Student: How does a binder grip a surface where small nonpolar patches lie beside long, positively charged side chains? It has to cover the greasy parts while leaving the charges with water or a partner. That is the problem at this site on 50S ribosomal protein L30 from Candidatus Woesearchaeota.

The target is: MKLAIIRIRGQSNLIRGIRDTLDFLKIKAKNNCVIRESTPTLLGMLKKVQHLITWGEVNSDVEKKLKEKEKNGVIRLAPPRKGYGRKGVKIPFTQKGAYGDRKEKINDLIERMI

The starting nanobody is: QVQLVESGGGLVQAGGSLRLSCAASGFTDNIDVMGWYRQAPGKEREFVAAINLDSGSTYYADSVKGRFTISRDNAKNTVYLQMNSLKPEDTAVYYCAVVVIDYGYYAHLYEYWGQGTQVTVSS

Predicted complex (target, then binder):
Amino acid sequence: MKLAIIRIRGQSNLIRGIRDTLDFLKIKAKNNCVIRESTPTLLGMLKKVQHLITWGEVNSDVEKKLKEKEKNGVIRLAPPRKGYGRKGVKIPFTQKGAYGDRKEKINDLIERMI
Amino acid sequence: QVQLVESGGGLVQAGGSLRLSCAASGFTDNIDVMGWYRQAPGKEREFVAAINLDSGSTYYADSVKGRFTISRDNAKNTVYLQMNSLKPEDTAVYYCAVVVIDYGYYAHLYEYWGQGTQVTVSS
Repeated sequence: MKLAIIRIRGQSNLIRGIRDTLDFLKIKAKNNCVIRESTPTLLGMLKKVQHLITWGEVNSDVEKKLKEKEKNGVIRLAPPRKGYGRKGVKIPFTQKGAYGDRKEKINDLIERMI
Repeated sequence: QVQLVESGGGLVQAGGSLRLSCAASGFTDNIDVMGWYRQAPGKEREFVAAINLDSGSTYYADSVKGRFTISRDNAKNTVYLQMNSLKPEDTAVYYCAVVVIDYGYYAHLYEYWGQGTQVTVSS
């Protein structure tokens, strides 16, 4: 299962462990996207930094579009039309906000950022 | 003394089913993610399934999606892998994996592995 992972907040005062995880994932800047295989290790990393990111299972059509824009393992997306979530980026996706696991709905978000 | 106890492996005919379990004990912190990897002879260890124990979200490798189901026992740190419609290519040693997040300043991840349980699917 391939996950698309998008940085949704560009907070500058991150503690070292959080910053190191985001650097390892190559999602240093807001609206940056990466594609990764879902492993227990990756899921642990996503959970650790979940308030700064959103992710979900990317389908083959969207993956193809993302790979066309990929440079050095990172996809730089436009800010999403209509934003990341109705209640803002500090609220979980499951509560009509933006952060965390949005499952297959990650594809709808990416289409608004291409 | 952290312990991961795997069980449920064995020999089964193609099309059959097995249920693996992994019981985790001795952890002082909450376990964040549990999952399964497998390794066939001469191949690299590959991801099979995982569950986020906080949210309950489940994740599967494409090769097992729709056939395998990961679940948990809410009363215990135990996860199960229900394996249906087994194929000879599912033959492997299956390893339980546990991820614990240290939310301190360094934000370390700790990974723990079980000893593995053999699953053999005959044609």

Tutor: Every structure and binding outcome here is a computer prediction, with nothing measured. Numbering runs sequentially along each chain and follows no antibody scheme. Each mutant is compared with the parent, the best design so far.

Student: In the binder's CDR2, Y59 rests against target M1, L3, L43 and D101, and hydrogen bonds to W55 and D101. What does Y59L do?

Tutor: It scores far below the parent, with no reliable placement on the target. Leucine is still hydrophobic, but it cannot make those hydrogen bonds and probably lacks the ring's reach.

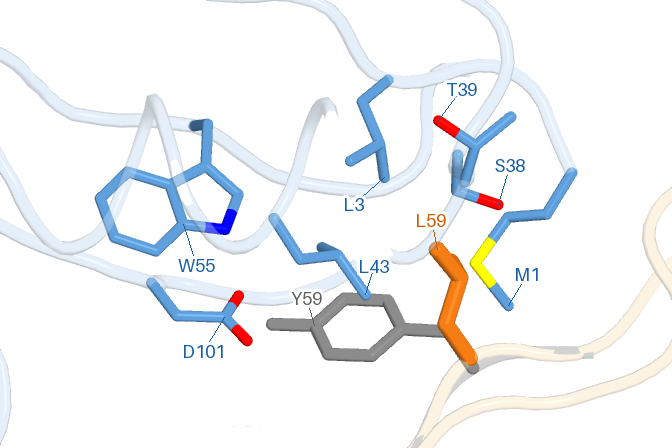
Y59L on the parent's pose near target M1, L3, W55 and D101, with the old side chain gray, the new one orange and target residues blue. Only one of the repeated predictions is pictured each time, with dashes for its possible hydrogen bonds; a bond that most other predictions lack is treated as absent in the text.

Student: V33 in CDR1 touches target P40 and L43. How about V33T?

Tutor: This is predicted to impair binding severely, and the binding mode becomes uncertain. Threonine has nearly valine's shape, so the likely cost is putting a hydroxyl against a nonpolar patch.

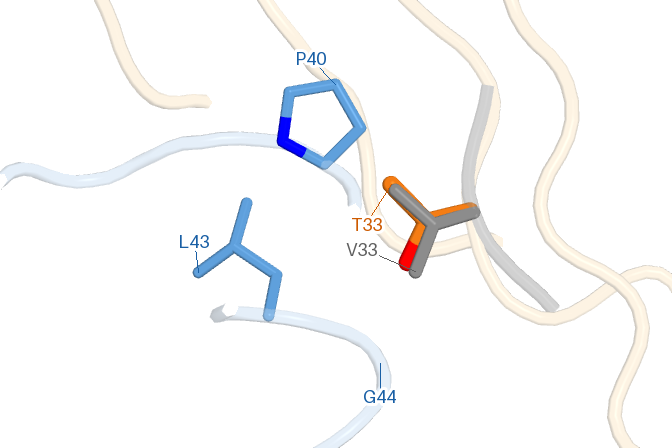
V33T on the parent's pose, beside target P40, L43 and G44.

Student: Y105 in CDR3 lies against target I15 and R16, and its backbone bonds to that of G17. And Y105K?

Tutor: It scores about level with the parent, which stays. The ring's contacts go, while the bond to G17 survives, as a main-chain bond can with a different side chain.

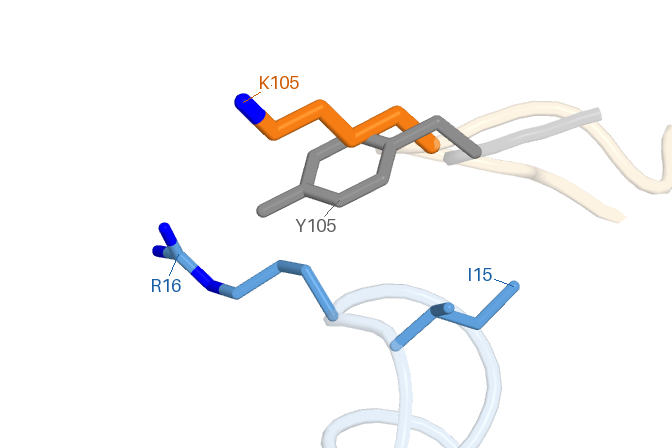
Y105K beside target I15 and R16.

Student: Y59K/I101Q changes the tyrosine bonded to target W55 and D101, along with a CDR3 isoleucine touching target G44, K47 and K48. What happens?

Tutor: The pair is predicted to destabilize the complex greatly, leaving no dependable pose. Both edits put flexible polar groups where snug packing was, but their effects cannot be separated.

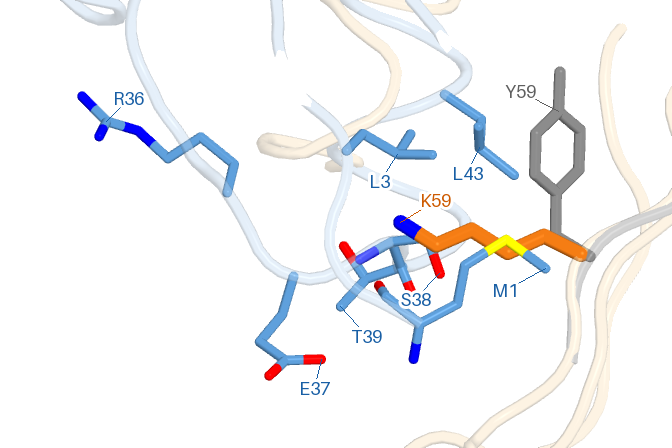
Y59K on the parent's pose, near target M1, L3, S38 and L43.

Student: Binder D32 meets target K47 in a salt bridge. What comes of D32S?

Tutor: The mutant scores far below the parent and cannot be placed with confidence. Serine is shorter and neutral, which suggests that pairing with the lysine's charge matters.

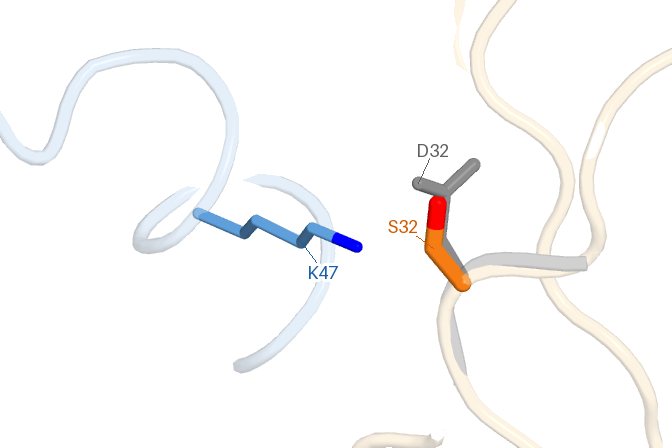
D32S on the parent's pose, with target K47.

Student: Binder N52 only grazes target K47, and binder V99 sits against target P40. What about N52L/V99H?

Tutor: Together they are predicted to impair binding sharply, and no clear pose emerges. Histidine may crowd the proline, or leucine may fit poorly near the lysine. Either could be responsible.

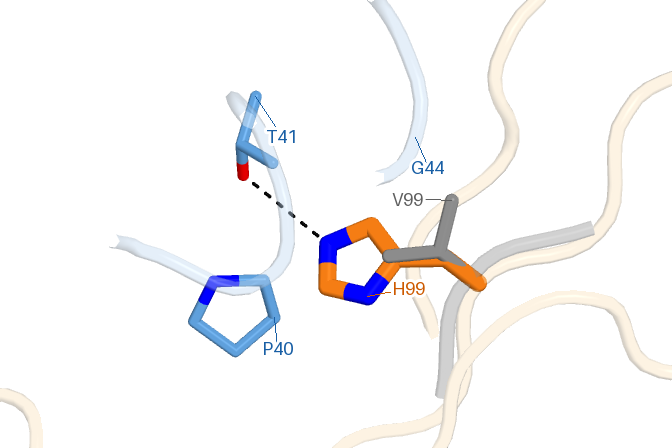
V99H near target P40, T41 and G44.

Student: D54 in CDR2 also contacts target K47. How does D54P fare?

Tutor: It scores far below the parent, without a trustworthy pose. Proline removes a negative charge near the lysine and restricts the backbone, so it may also distort the loop.

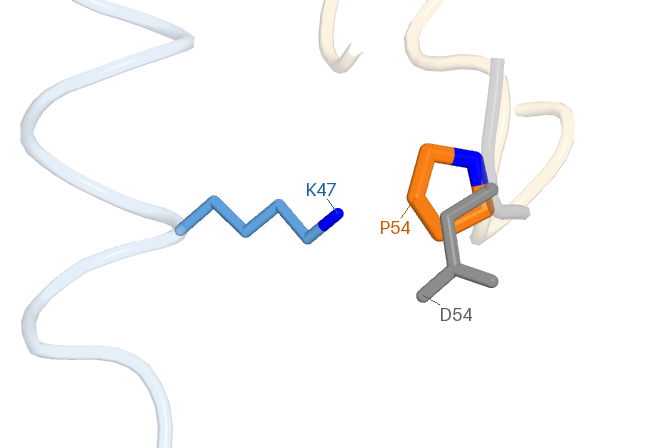
D54P beside target K47.

Student: N52S/I101L alters the binder's light touch on target K47 and its packing against G44, K47 and K48. What is the result?

Tutor: It is predicted to destabilize the complex badly, and the arrangement is unresolved. Leucine branches farther from the backbone than isoleucine and may fit the helix less well, though the serine could equally be at fault.

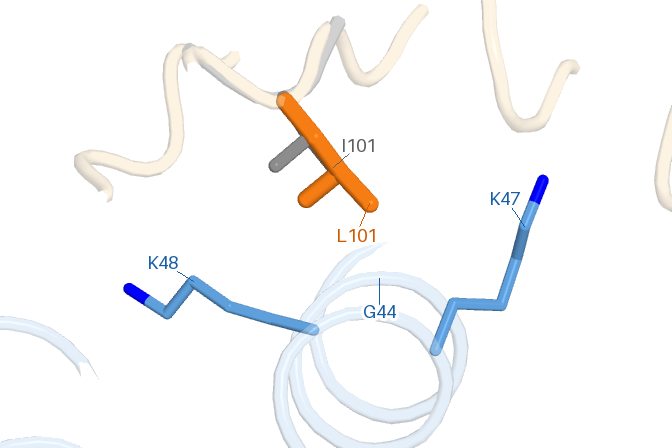
I101L beside target G44, K47 and K48.

Student: And I101V alone, at that same contact with target G44, K47 and K48?

Tutor: That is predicted to improve binding, and it becomes the parent. Valine keeps G44 and K48 but releases K47. Target K47 gains a contact with binder N52 and a backbone hydrogen bond involving D32, while binder Y60 pairs backbones with target M1. Binder D54 and A107 lose their packing against K47 and K48, respectively. A smaller side chain with the same branching may let the neighbors settle.

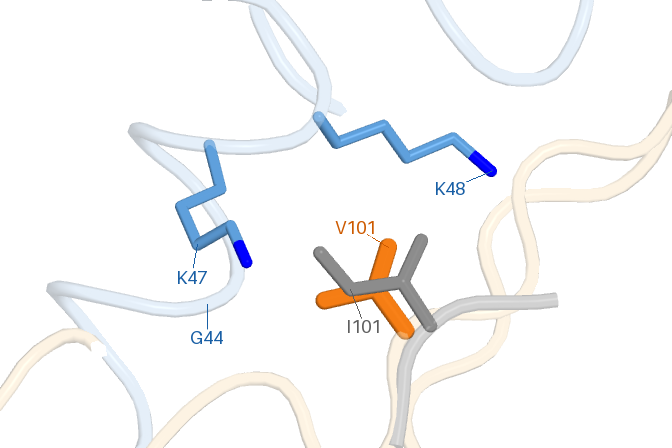
I101V beside target G44, K47 and K48.

Student: Binder N52 now leans on target K47, and binder H108 hardly reaches target K48. What does N52Y/H108K do?

Tutor: It scores above the parent, and both edits are carried forward. Y52 lies against target L43, K47 and W55 and hydrogen bonds to the L43 backbone, while K108 stays marginal. The backbone bond between D32 and K47 goes, as does a contact of binder Y103 with K48. The tyrosine's contacts offer a plausible explanation, but neither edit is tested alone.

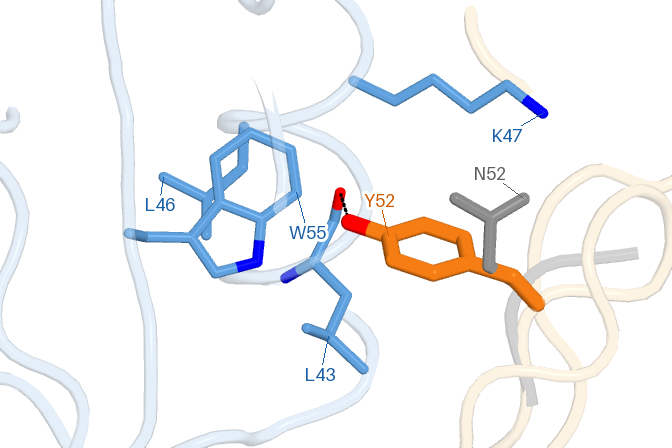
N52Y among target L43, L46, K47 and W55.

Student: Binder V101 covers target G44 and K48. What about V101Q?

Tutor: The mutant scores far below the parent. Glutamine still reaches K48 but loses G44. Glycine leaves a flat spot on the helix, which a compact nonpolar side chain probably covers better than a flexible amide.

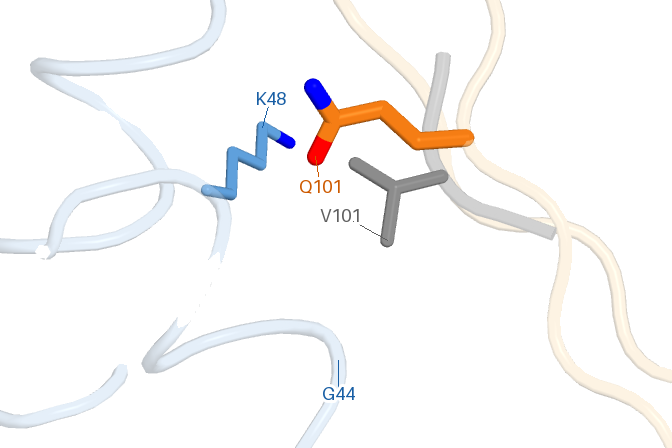
V101Q beside target G44 and K48.

Student: A107 in CDR3 touches target G17. How does A107G turn out?

Tutor: It is predicted to stabilize the complex and becomes the parent. G107 gives up the G17 contact and makes a backbone hydrogen bond to target K48, as alanine does in the starting design. Binder Y103 regains K48, and Y105 adds a backbone bond with target R16, although binder D62 comes near the like charge of target E57. Removing the methyl may let the loop seat more closely.

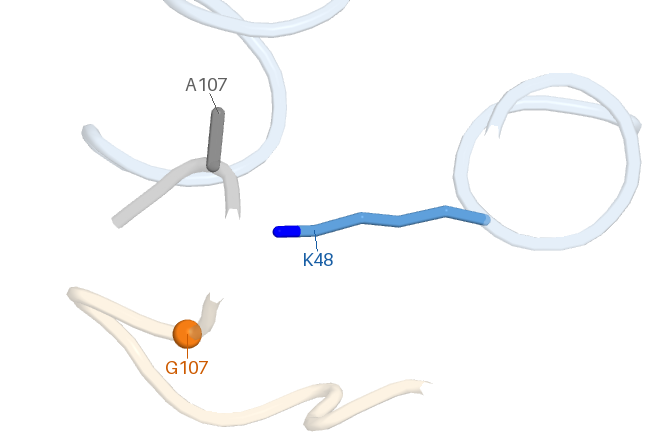
A107G beside target K48, with the earlier binder laid onto the new pose.

Student: With G107 bonded through its backbone to target K48, what does G107S do?

Tutor: It is predicted to impair binding. Serine keeps that bond and touches target G17 and K48, but the backbone bond between binder Y105 and target R16 disappears. Alanine lacks it too, so even a small side chain may shift the loop.

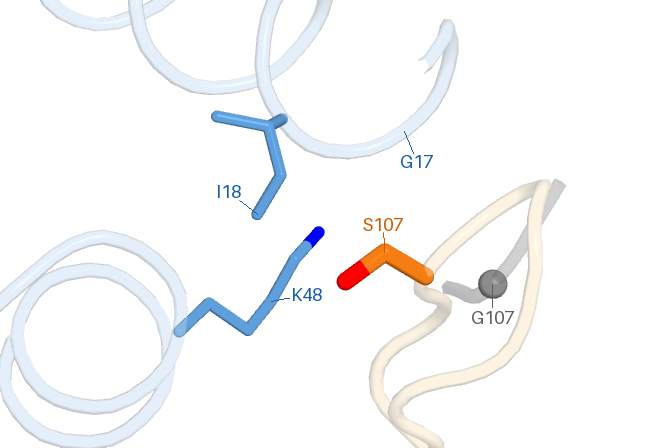
G107S near target G17, I18 and K48.

Student: D29 in CDR1 has no lasting contact with the target. And D29E?

Tutor: Predicted binding is essentially unchanged, so the parent stays. Glutamate finds no steady partner either. A backbone hydrogen bond appears between binder D102 and target K48, with no evident benefit.

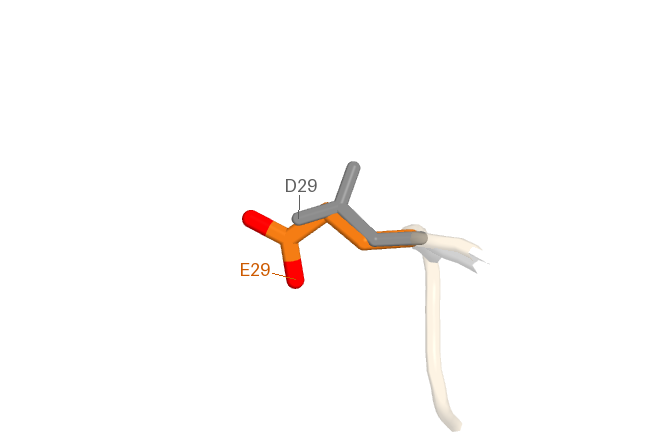
D29E, with no target residue close enough to draw.

Student: Binder Y59 now nestles against target M1, L3, S38 and L43, still bonding to W55 and D101. What about Y59F?

Tutor: It scores far below the parent, and no convincing pose remains. Only the hydroxyl is removed, which suggests that its hydrogen bonds are central. The leucine result fits that reading too.

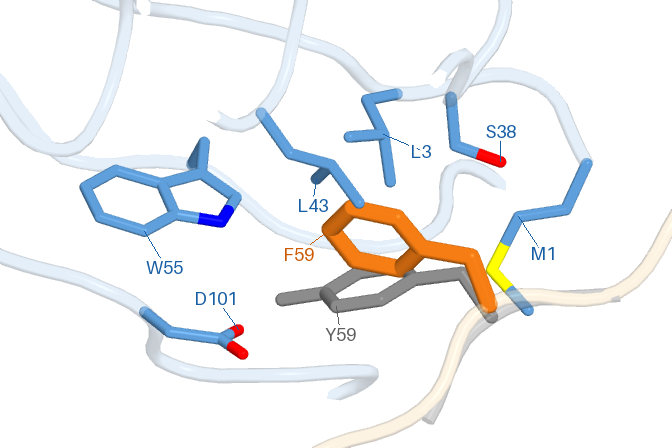
Y59F on the parent's pose, among target M1, L3, S38, L43, W55 and D101.

Student: L109 in CDR3 lies across target T41, G44 and M45. What follows from L109E?

Tutor: The edit is predicted to destabilize the complex greatly. Glutamate keeps M45 and forms a salt bridge with target K48, but loses T41 and G44. Binder F47 also loses target E37, and Y105 its backbone bond with R16. The new charge pair apparently cannot repay the lost nonpolar cover.

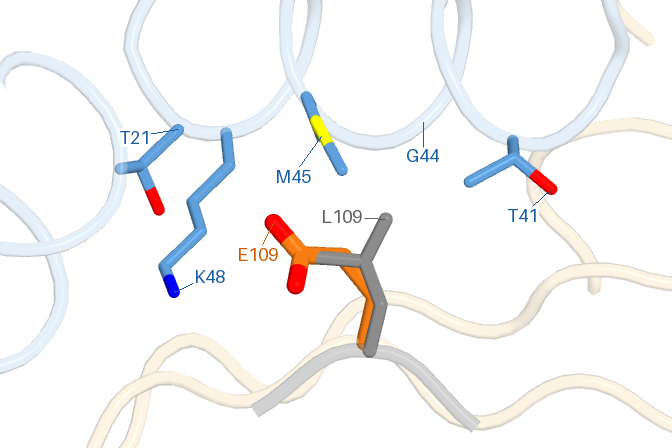
L109E near target T41, G44, M45 and K48.

Student: Binder Y103 touches target K48, while Y105 rests on target I15 and R16 and pairs backbones with R16 and G17. How does Y103F/Y105Q do?

Tutor: It scores below the parent. F103 contacts K47 and K48, while Q105 retains only the G17 bond. Losing the hold on I15 and R16 may matter, but Y105K is tolerated in an earlier parent, and the loss of Y103's hydroxyl could also contribute.

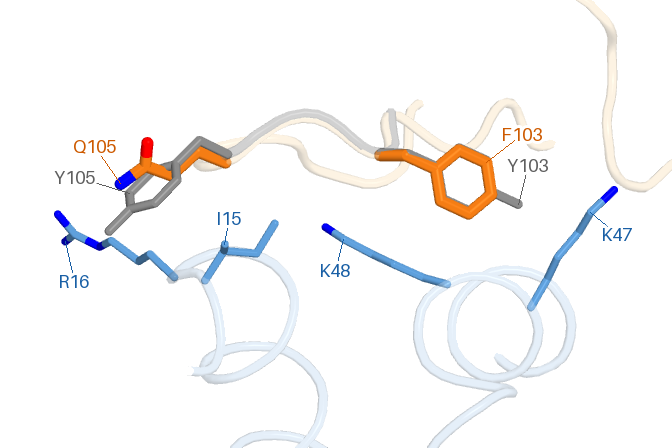
Y103F/Y105Q near target I15, R16, K47 and K48.

Student: Which design comes out best overall?

Tutor: The one carrying N52Y/I101V/A107G/H108K, which scores far above the start and has a confidently predicted interface.

Its sequence is: QVQLVESGGGLVQAGGSLRLSCAASGFTDNIDVMGWYRQAPGKEREFVAAIYLDSGSTYYADSVKGRFTISRDNAKNTVYLQMNSLKPEDTAVYYCAVVVVDYGYYGKLYEYWGQGTQVTVSS

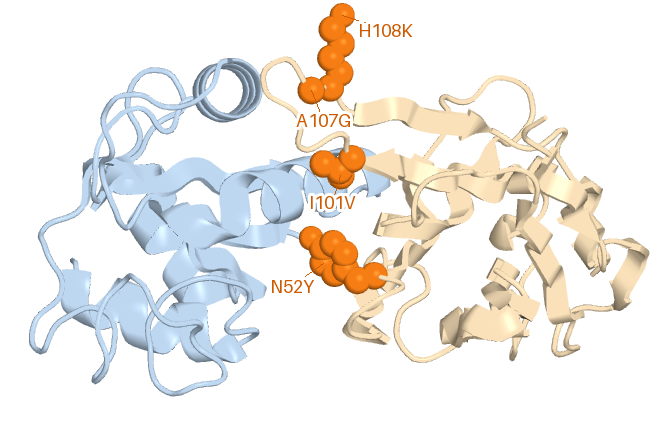
The whole final complex, with the target pale blue, the binder pale orange and the side chains that differ from the start as orange spheres.

Student: So what does this target want from a binder?

Tutor: The predictions favor close nonpolar cover along the target helix from P40 to K48. Binder V33, Y37, F47, A50 and V99 surround P40, while V101 and L109 cover G44. At binder position 101, valine is preferred to isoleucine or glutamine.

They also favor tyrosines that both pack and hydrogen bond. Binder Y59 appears to need its hydroxyl for target W55 and D101. Y52 reaches the backbone of target L43, though its benefit is seen only together with K108.

Target K47 is met by acidic side chains at binder 32 and 54. Glycine is favored at binder 107, where CDR3 uses its backbone to bond to target R16, G17 and K48. Binder positions 29 and 105 each tolerate the single edit tried there.

The predictions argue against polar replacements at binder 33, 101 and 109, serine at 32, proline at 54 and any of the tested substitutes for Y59. Even an added salt bridge is disfavored when it costs nonpolar cover on the helix.